Editing a two-helix minibinder against a Zooshikella ParB/Sulfiredoxin domain

A tryptophan on a loop, with arginine and lysine side chains nearby, is the most distinctive residue of this site. The target is a ParB/Sulfiredoxin domain-containing protein from Zooshikella, and the binder has 69 residues. Nothing here comes from a binding measurement: every structure and outcome is computed.

Target sequence: MSNDYGYDIKLINVNKIIATEHHCKEHAYKLSQIIKVESVWTDPLIIEKNKFFVMDGHHRLAAAQLLGFSYIPCILLEYSDTRLSVSSWRSEFEITESLINQYVQKQALLPYKTTRHTLNPKPKKIKITINELTQNESTCSYAF

Starting binder: MRKMTEEEFPERFQEIFREHDEKIEVIYEEFMEPDDPEERARKREEWREETEKEDERFDELFDEYRKYN

Predicted complex (target, then binder):
């Protein structure tokens, strides 16, 4: 697809996605209302390909949870992907996949505004209706 | 350029967060008001642009702090 730049985009079961960082609840609420009014999902999350921990999109994950969605469109990446840049906004953290794995194994969250994951090229917006994201499990047997 | 102190960094961080949160609140209110899908789409894009501006300001803040610390 001309707008994917080779990014692997899939609908992923909300319950399998693992948050790695705290978020602002007020911002997530506002975003949920925007998504509800627009009735389309436009910005896929970026998640780690194998364990599904969030690289980018913690507010979008929270918004989908508030709206009761079953699925979220996600870009699946490995940390070795050359299109991905990873850094920290906080001097006390050196963000690596190993550090993120340690937090996930402890069931702990990094502080809000800690990790910075950016993609080059920037992914294009998508248009997935929210009806598609609320469908039951039998229609998405190939989604994770 | 003056070295940023450990006390100044958290204050500058909170300043950036508050300024952009206030702008986001206005954009949100304007998004929720119109009856026109094109106006809503424009406000949604303003929301994205504002969050990108905030991220860029945080990048500058952290670069400035790390340069001398």
């Amino acid at each position: 697809m001309s707008n994917d730049y080779g990014y692997d985009i899939k609908l992923i079961n909300v319950n399998k996605i693992i948050a790695t960082e705290h978020h602002c609840k007020e911002h997530a609420y506002k975003l949920s209302q925007i998504i509800k009014v627009e009735s389309v999902w436009t910005d896929p999350l970026i998640i780690e390909k194998n364990k599904f921990f969030v690289m980018d999109g913690h507010h979008r994950l929270a918004a989908a949870q508030l709206l009761g969605f079953s699925y979220i469109p996600c870009i699946l990446l490995e940390y070795s992907d050359t299109r991905l840049s990873v850094s920290s906004w906080r001097s006390e953290f050196e963000i690596t996949e190993s550090l993120i794995n340690q937090y996930v194994q402890k069931q702990a969250l990094l502080p809000y505004k800690t990790t910075r994951h950016t993609l080059n090229p920037k992914p294009k917006k998508i248009k997935i209706t929210i009806n598609e994201l609320t469908q039951n499990e039998s229609t998405c047997s190939y989604a994770f | 350029m003056r070295k940023m102190t450990e006390e100044e960094f958290p204050e500058r961080f909170q300043e950036i967060f508050r300024e952009h949160d206030e702008k986001i609140e206005v954009i949100y209110e304007e998004f929720m008001e119109p009856d026109d899908p094109e106006e809503r789409a424009r406000k949604r894009e303003e929301w994205r642009e504002e969050t990108e501006k905030e991220d860029e300001r945080f990048d500058e803040l952290f670069d400035e702090y790390r340069k001398y610390n």

The tryptophan is target W89, with R90, K113 and R116 around it. The site continues along a target helix bearing H27, K30, I34, V37 and E38, and takes in T42, D43 and K125 on loops. Each candidate is made by editing the reference, meaning the best binder so far, and is compared with it.

Candidate 1. The edit is E to S at position 54, in binder helix 2. Its predicted hold on the target is firmer than that of the starting design. E54 forms a salt bridge with target K113, whereas S54 has no steady partner. Elsewhere, binder D21 gains a hydrogen bond to target H27 as binder W47 leaves that ring. The lost bridge may be redundant, since binder D55 also pairs with the lysine. S54 is carried forward.

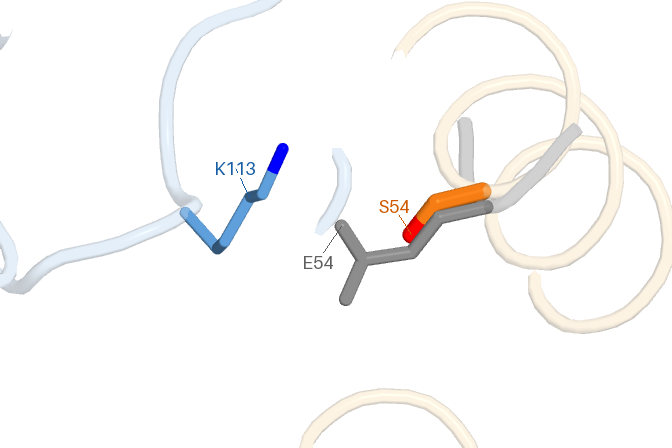
E to S at position 54 beside target K113, with the old side chain gray, the new one orange and target residues blue. Only one of the repeated predictions is pictured each time, with dashes for its possible hydrogen bonds; the text follows the consensus of the predictions, so the two can differ.

Candidate 2. The edits are F to H at position 9 and F to Y at position 31, both in helix 1. Predicted engagement of the target is reduced. Position 9 stays marginal, grazing target S91 instead of W89. Y31 keeps the phenylalanine's packing on target I34, V37 and E38 and adds a hydrogen bond to E38. However, the salt bridges from binder R44 to target D43 and from binder E45 to target K125 disappear, which may outweigh the new bond. Neither edit is kept.

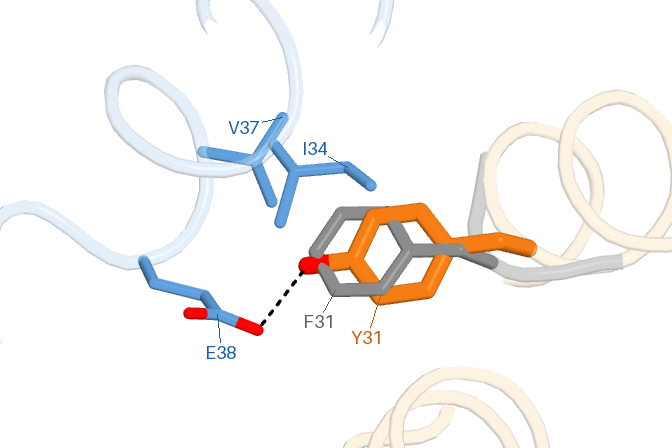
F to Y at position 31, with target I34, V37 and E38.

Candidate 3. The edits are D to E at position 21 in helix 1 and D to L at position 55 in helix 2. The computed result is much weaker binding, with no reliable placement on the target. In the reference, D21 hydrogen-bonds to target H27 close to the like-charged E26, and D55 lies against target W89 while pairing with K113 and R116. Leucine cannot balance those positive charges, a plausible cause, though the longer acid at 21 may also fit poorly.

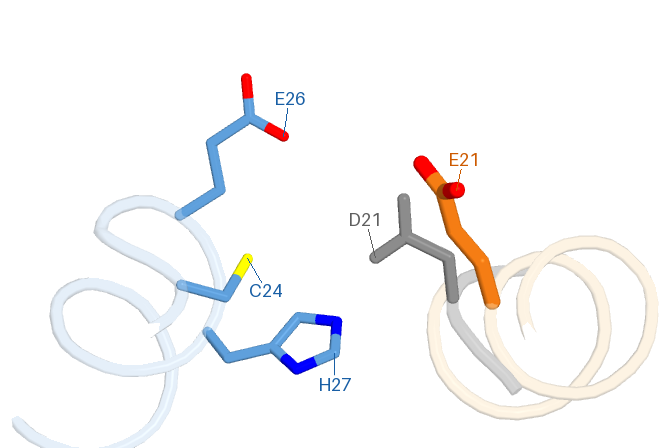
D to E at position 21, overlaid on the reference pose, with target C24, E26 and H27.

Candidate 4. The edit is F to I at position 62, in helix 2. The model has it binding less favorably than the reference. F62 spreads over target S88, W89 and R90, but I62 reaches only W89, and binder D59 loses its hydrogen bond to that tryptophan. A broad, flat ring appears to cover this loop better than a short, branched side chain does. F62 stays.

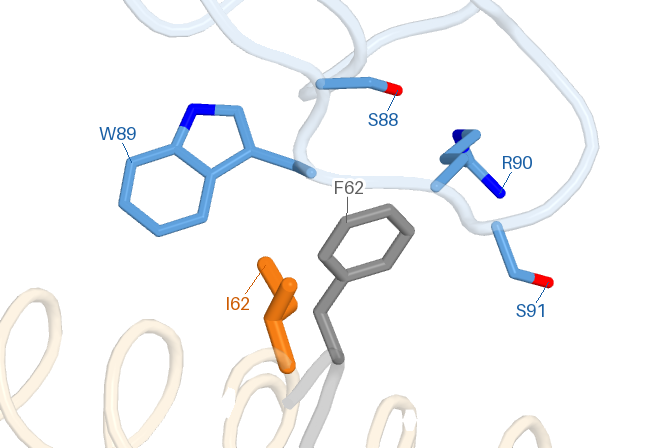
F to I at position 62, with target S88, W89, R90 and S91.

Candidate 5. The edits are I to G at position 24 and E to D at position 25, both in helix 1. The predicted hold is far looser, and no trustworthy bound arrangement emerges. In the reference, I24 rests on target H27 and E25 forms a salt bridge with target K30. Glycine removes the packing side chain and tends to destabilize helices, while aspartate has less reach than glutamate. Either could contribute.

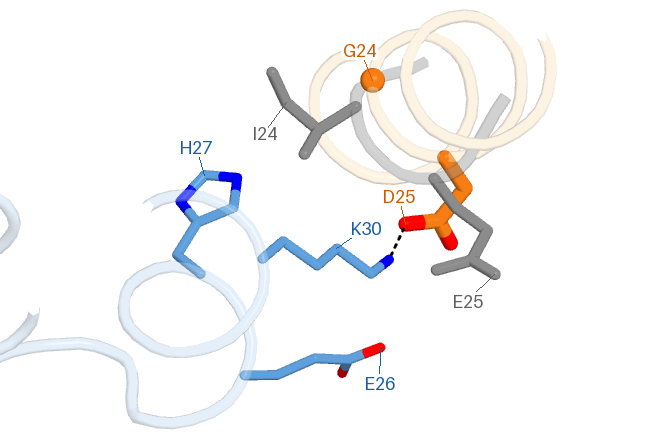
I to G at position 24 and E to D at position 25, with target E26, H27 and K30.

Candidate 6. The edits are R to L at position 44 and D to M at position 55, both in helix 2. Modelled engagement falls sharply, and the binder's placement becomes uncertain. R44 normally pairs with the acidic target residues E38 and D43, and D55 with the basic K113 and R116. The candidate thus puts hydrophobic side chains opposite charged ones in both places. As in candidate 3, losing D55 is suspect, but a second edit again prevents assigning the cause.

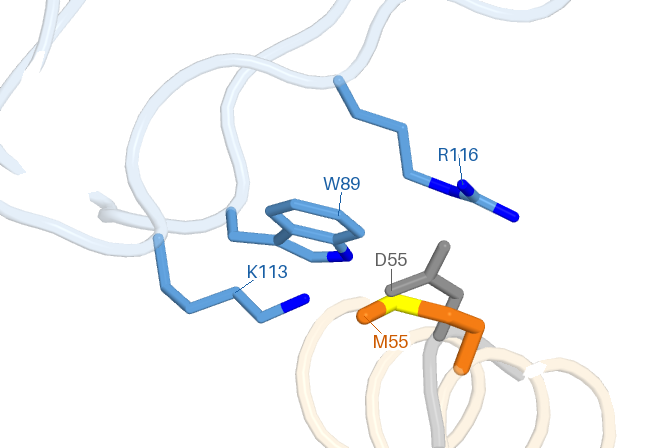
D to M at position 55, overlaid on the reference pose, with target W89, K113 and R116.

Candidate 7. The edits are F to L at position 9 and Y to K at position 28, both in helix 1. Much weaker binding is computed, without a dependable model of the complex. F9 only brushes target W89, whereas Y28 lies across target K30, Q33 and I34. The edit at 28 seems the likelier cause, since it removes a broad aromatic surface and brings a positive charge toward the target's lysine.

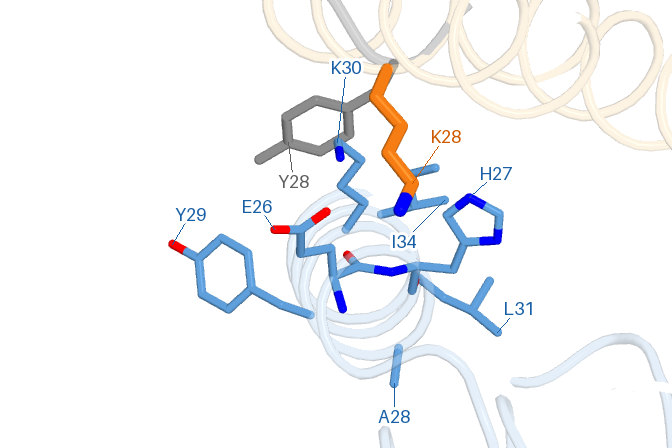
Y to K at position 28, overlaid on the reference pose, with target residues including H27, K30, L31 and I34.

Candidate 8. The edits are E to L at position 25 in helix 1 and Y to D at position 65 in helix 2. Predicted binding compares very unfavorably with the reference. L25 still touches target K30 but cannot form the glutamate's salt bridge. D65 replaces the tyrosine's packing on target S91 with a hydrogen bond, and binder D59 now rests against target W89 without bonding to it. The lost charge pair and ring may both matter, though the contacts do not fully explain so large a drop.

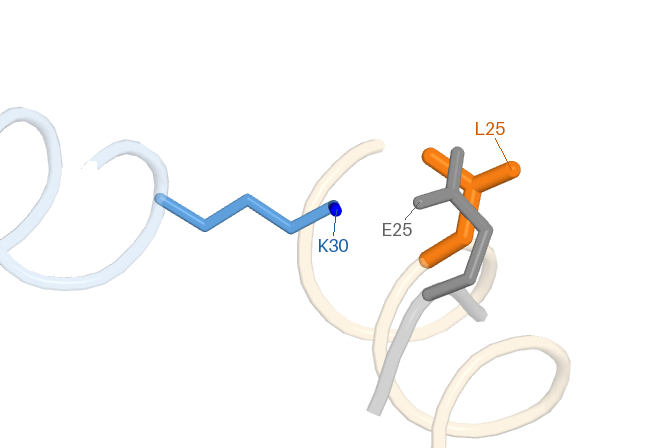
E to L at position 25, with target K30.

Candidate 9. The edits are E to Q at position 25 in helix 1 and R to L at position 48 in helix 2. The modelled hold is looser. Q25 turns the salt bridge with target K30 into a hydrogen bond, while binder D21 takes up the charge pairing. R48 hydrogen-bonds to target T42 and pairs with D43, despite lying near the positive K125; L48 merely grazes K125. Binder E45 also loses its bridge to K125, and binder D59 its bond to target W89. Relieving the like-charge encounter apparently does not repay these losses, and the reference stands.

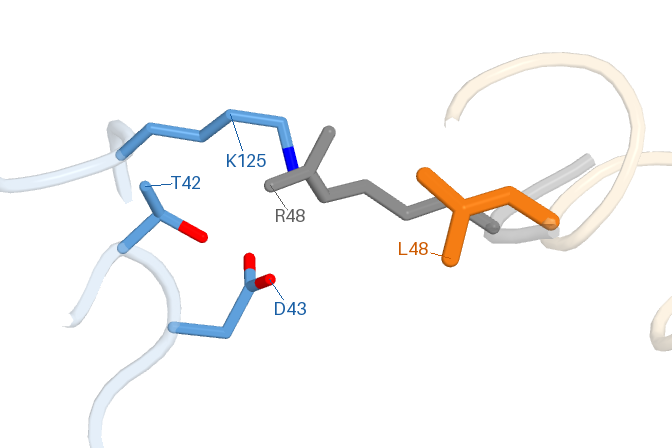
R to L at position 48, with target T42, D43 and K125.

Candidate 10. The edits are F to H at position 13 in helix 1 and F to L at position 58 in helix 2. Predicted engagement improves. F13 packs against target R90 and K113, whereas H13 only skims these and W89. L58 retains the phenylalanine's contacts with target W89 and K113. Smaller side chains may ease crowding beside the tryptophan, but the contacts show no clear gain and neither edit is tested alone. Both enter the reference.

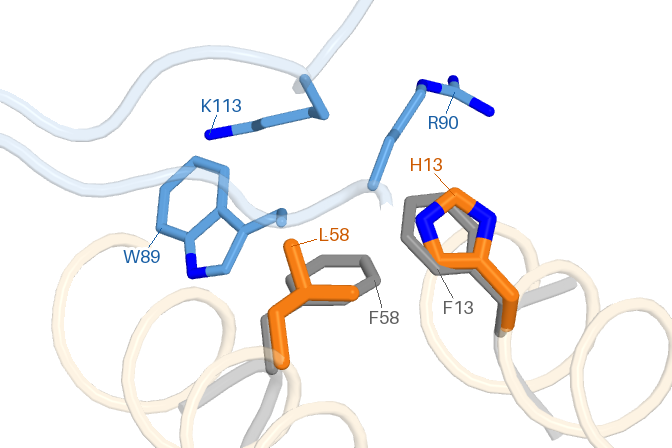
F to H at position 13 and F to L at position 58, with target W89, R90 and K113.

Candidate 11. The edits are P to E at position 10 and F to M at position 17, both in helix 1. Tighter binding is computed. Position 10 has no lasting target contact before or after, though glutamate generally suits a helix better than proline. In the reference F17 touches target K113, and the flexible M17 reaches Y112 as well. Binder H13 now settles on target W89 and hydrogen-bonds to the K113 backbone, while binder F62 gains contact with target S88. The pair seems to seat the binder more snugly, and both edits are carried forward.

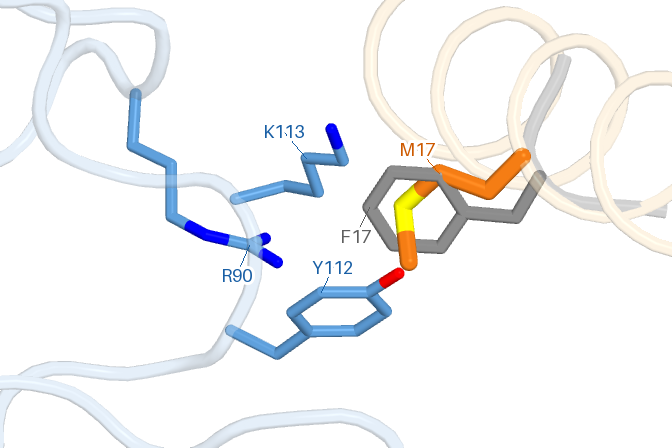
F to M at position 17, with target R90, Y112 and K113.

Candidate 12. The edit is T to D at position 51, in helix 2. It is predicted to bind comparably to the reference. T51 has no steady target partner, and D51 comes only into glancing contact with target H27, probably too little to matter. T51 stays.

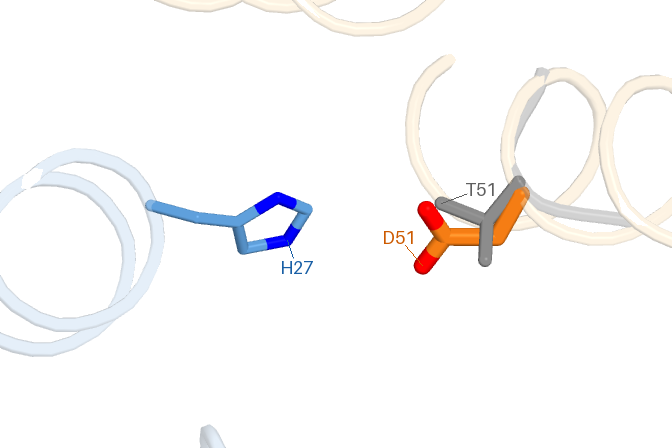
T to D at position 51, with target H27.

Candidate 13. The edits are F to K at position 31 in helix 1 and L to I at position 58 in helix 2. The predicted hold is far looser, with no credible docking. F31 covers target I34, V37 and E38, and L58 sits against target W89 and K113. Lysine could in principle pair with E38, but is a poor cover for the hydrophobic I34 and V37. Isoleucine, branching nearer the backbone, may also fit badly at 58.

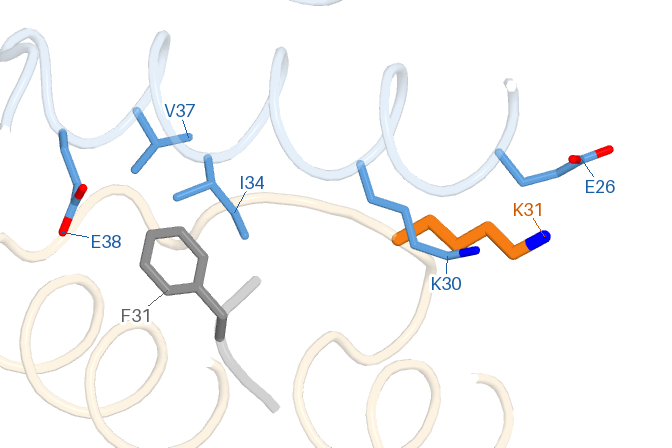
F to K at position 31, overlaid on the reference pose, with target E26, K30, I34, V37 and E38.

Candidate 14. The edits are I to P at position 24 and F to R at position 31, both in helix 1. Computed engagement is greatly reduced, and the position of the binder is left unresolved. Proline replaces the side chain resting on target H27 and is likely to kink the helix. Arginine, like the preceding lysine, brings charge to the patch around target I34 and V37. Either could account for the outcome.

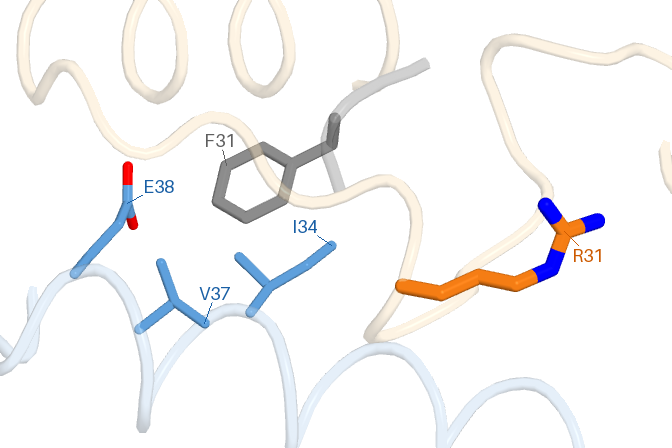
F to R at position 31, overlaid on the reference pose, with target I34, V37 and E38.

Candidate 15. The edits are H to N at position 20 in helix 1 and F to I at position 62 in helix 2. Weaker binding is computed. N20 gives up the histidine's faint contact with target H27. F62 here spans target S88 through S91, and I62 again retreats to W89 alone. Binder H13 loses its hold on target W89 and K113, and binder D21 its bond to target H27. Candidate 4 suggests that the isoleucine could be enough to explain the decline.

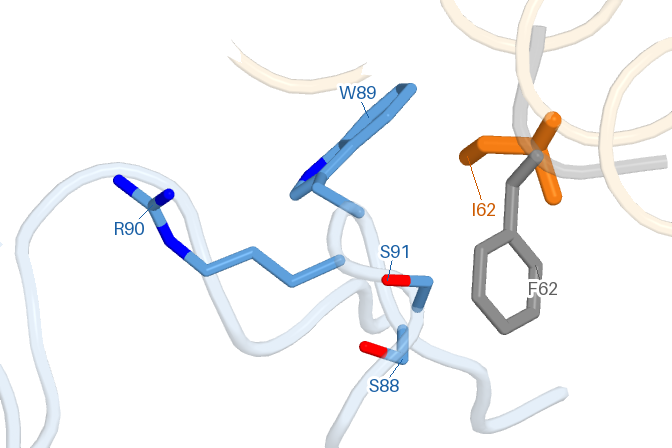
F to I at position 62, with target S88, W89, R90 and S91.

Candidate 16. The edits are T to D at position 51 and K to R at position 53, both in helix 2. Modelled binding is comparable to the reference. D51 again just grazes target H27, and position 53 has no steady partner as lysine or arginine. Changes elsewhere seem to cancel: binder R44 gains a bridge to target E38, for example, while binder D21 loses its bond to target H27. Neither edit is kept.

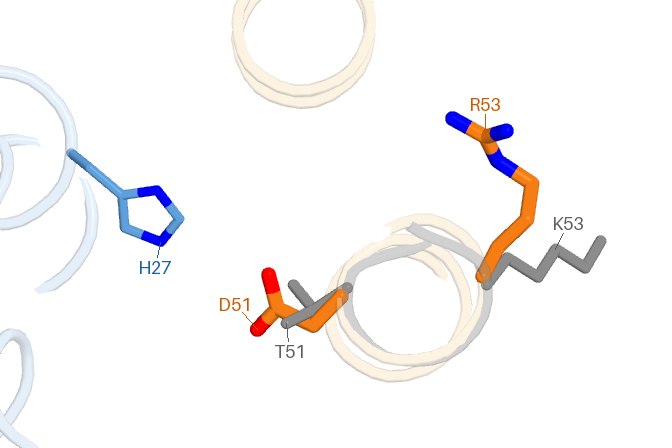
T to D at position 51 and K to R at position 53, with target H27.

Candidate 17. The edits are I to L at position 24 in helix 1 and S to N at position 54 in helix 2. The predicted hold is neither firmer nor looser. L24 rests on target H27 as isoleucine does, suggesting that either aliphatic shape serves. N54 brushes target K113, where serine has no steady contact. Binder H13 and Y65 lose some contacts and binder R48 gains packing on target D43, with no evident net effect. The reference is unchanged.

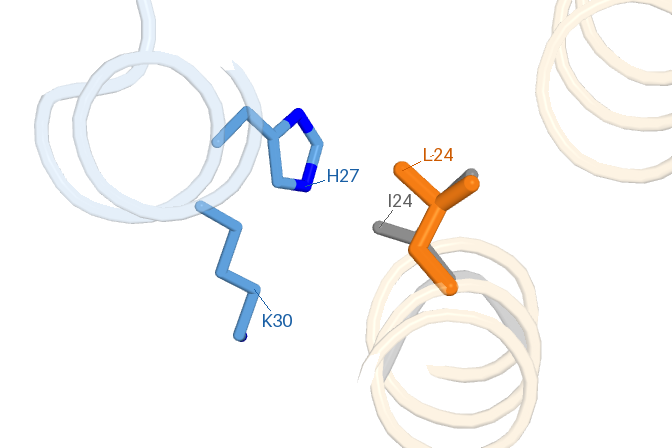
I to L at position 24, with target H27 and K30.

The best design overall is candidate 11, predicted to bind far better than the start and with a confidently modelled interface. It carries E10, H13, M17, S54 and L58.

Final binder: MRKMTEEEFEERHQEIMREHDEKIEVIYEEFMEPDDPEERARKREEWREETEKSDERLDELFDEYRKYN

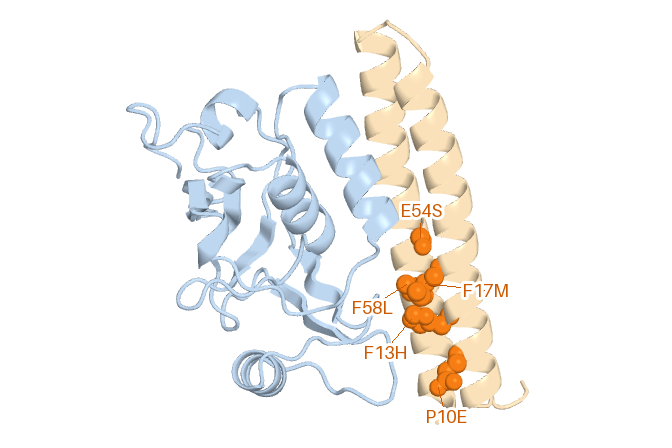
The whole final complex, with the target pale blue, the binder pale orange and side chains that differ from the start as orange spheres.

Around target W89, the predictions favor an aromatic ring at binder position 62, where isoleucine is the only single edit to lower predicted binding. They also favor H13 with L58, and M17 with E10, each supported as a pair. Acidic binder residues D55 and D59 meet the positive charges of target K113 and R116, while serine is preferred to a further acid at 54. Binder Y65 covers target S91.

Along the target helix, the favored binder has isoleucine or leucine at 24 against H27, glutamate at 25 opposite K30, and aromatic Y28, F31 and W47 around I34. Binder arginines at 44 and 48 meet the acidic E38 and D43 region of the target. Binder positions 51 and 53 tolerate the edits tried.

The predictions disfavor hydrophobic replacements for the charged binder residues at 25, 44, 48 and 55, charged replacements for the rings at 28, 31 and 65, and glycine or proline at 24. These cautions all come from paired edits, so they are less certain for any one position than the preference for phenylalanine over isoleucine at 62.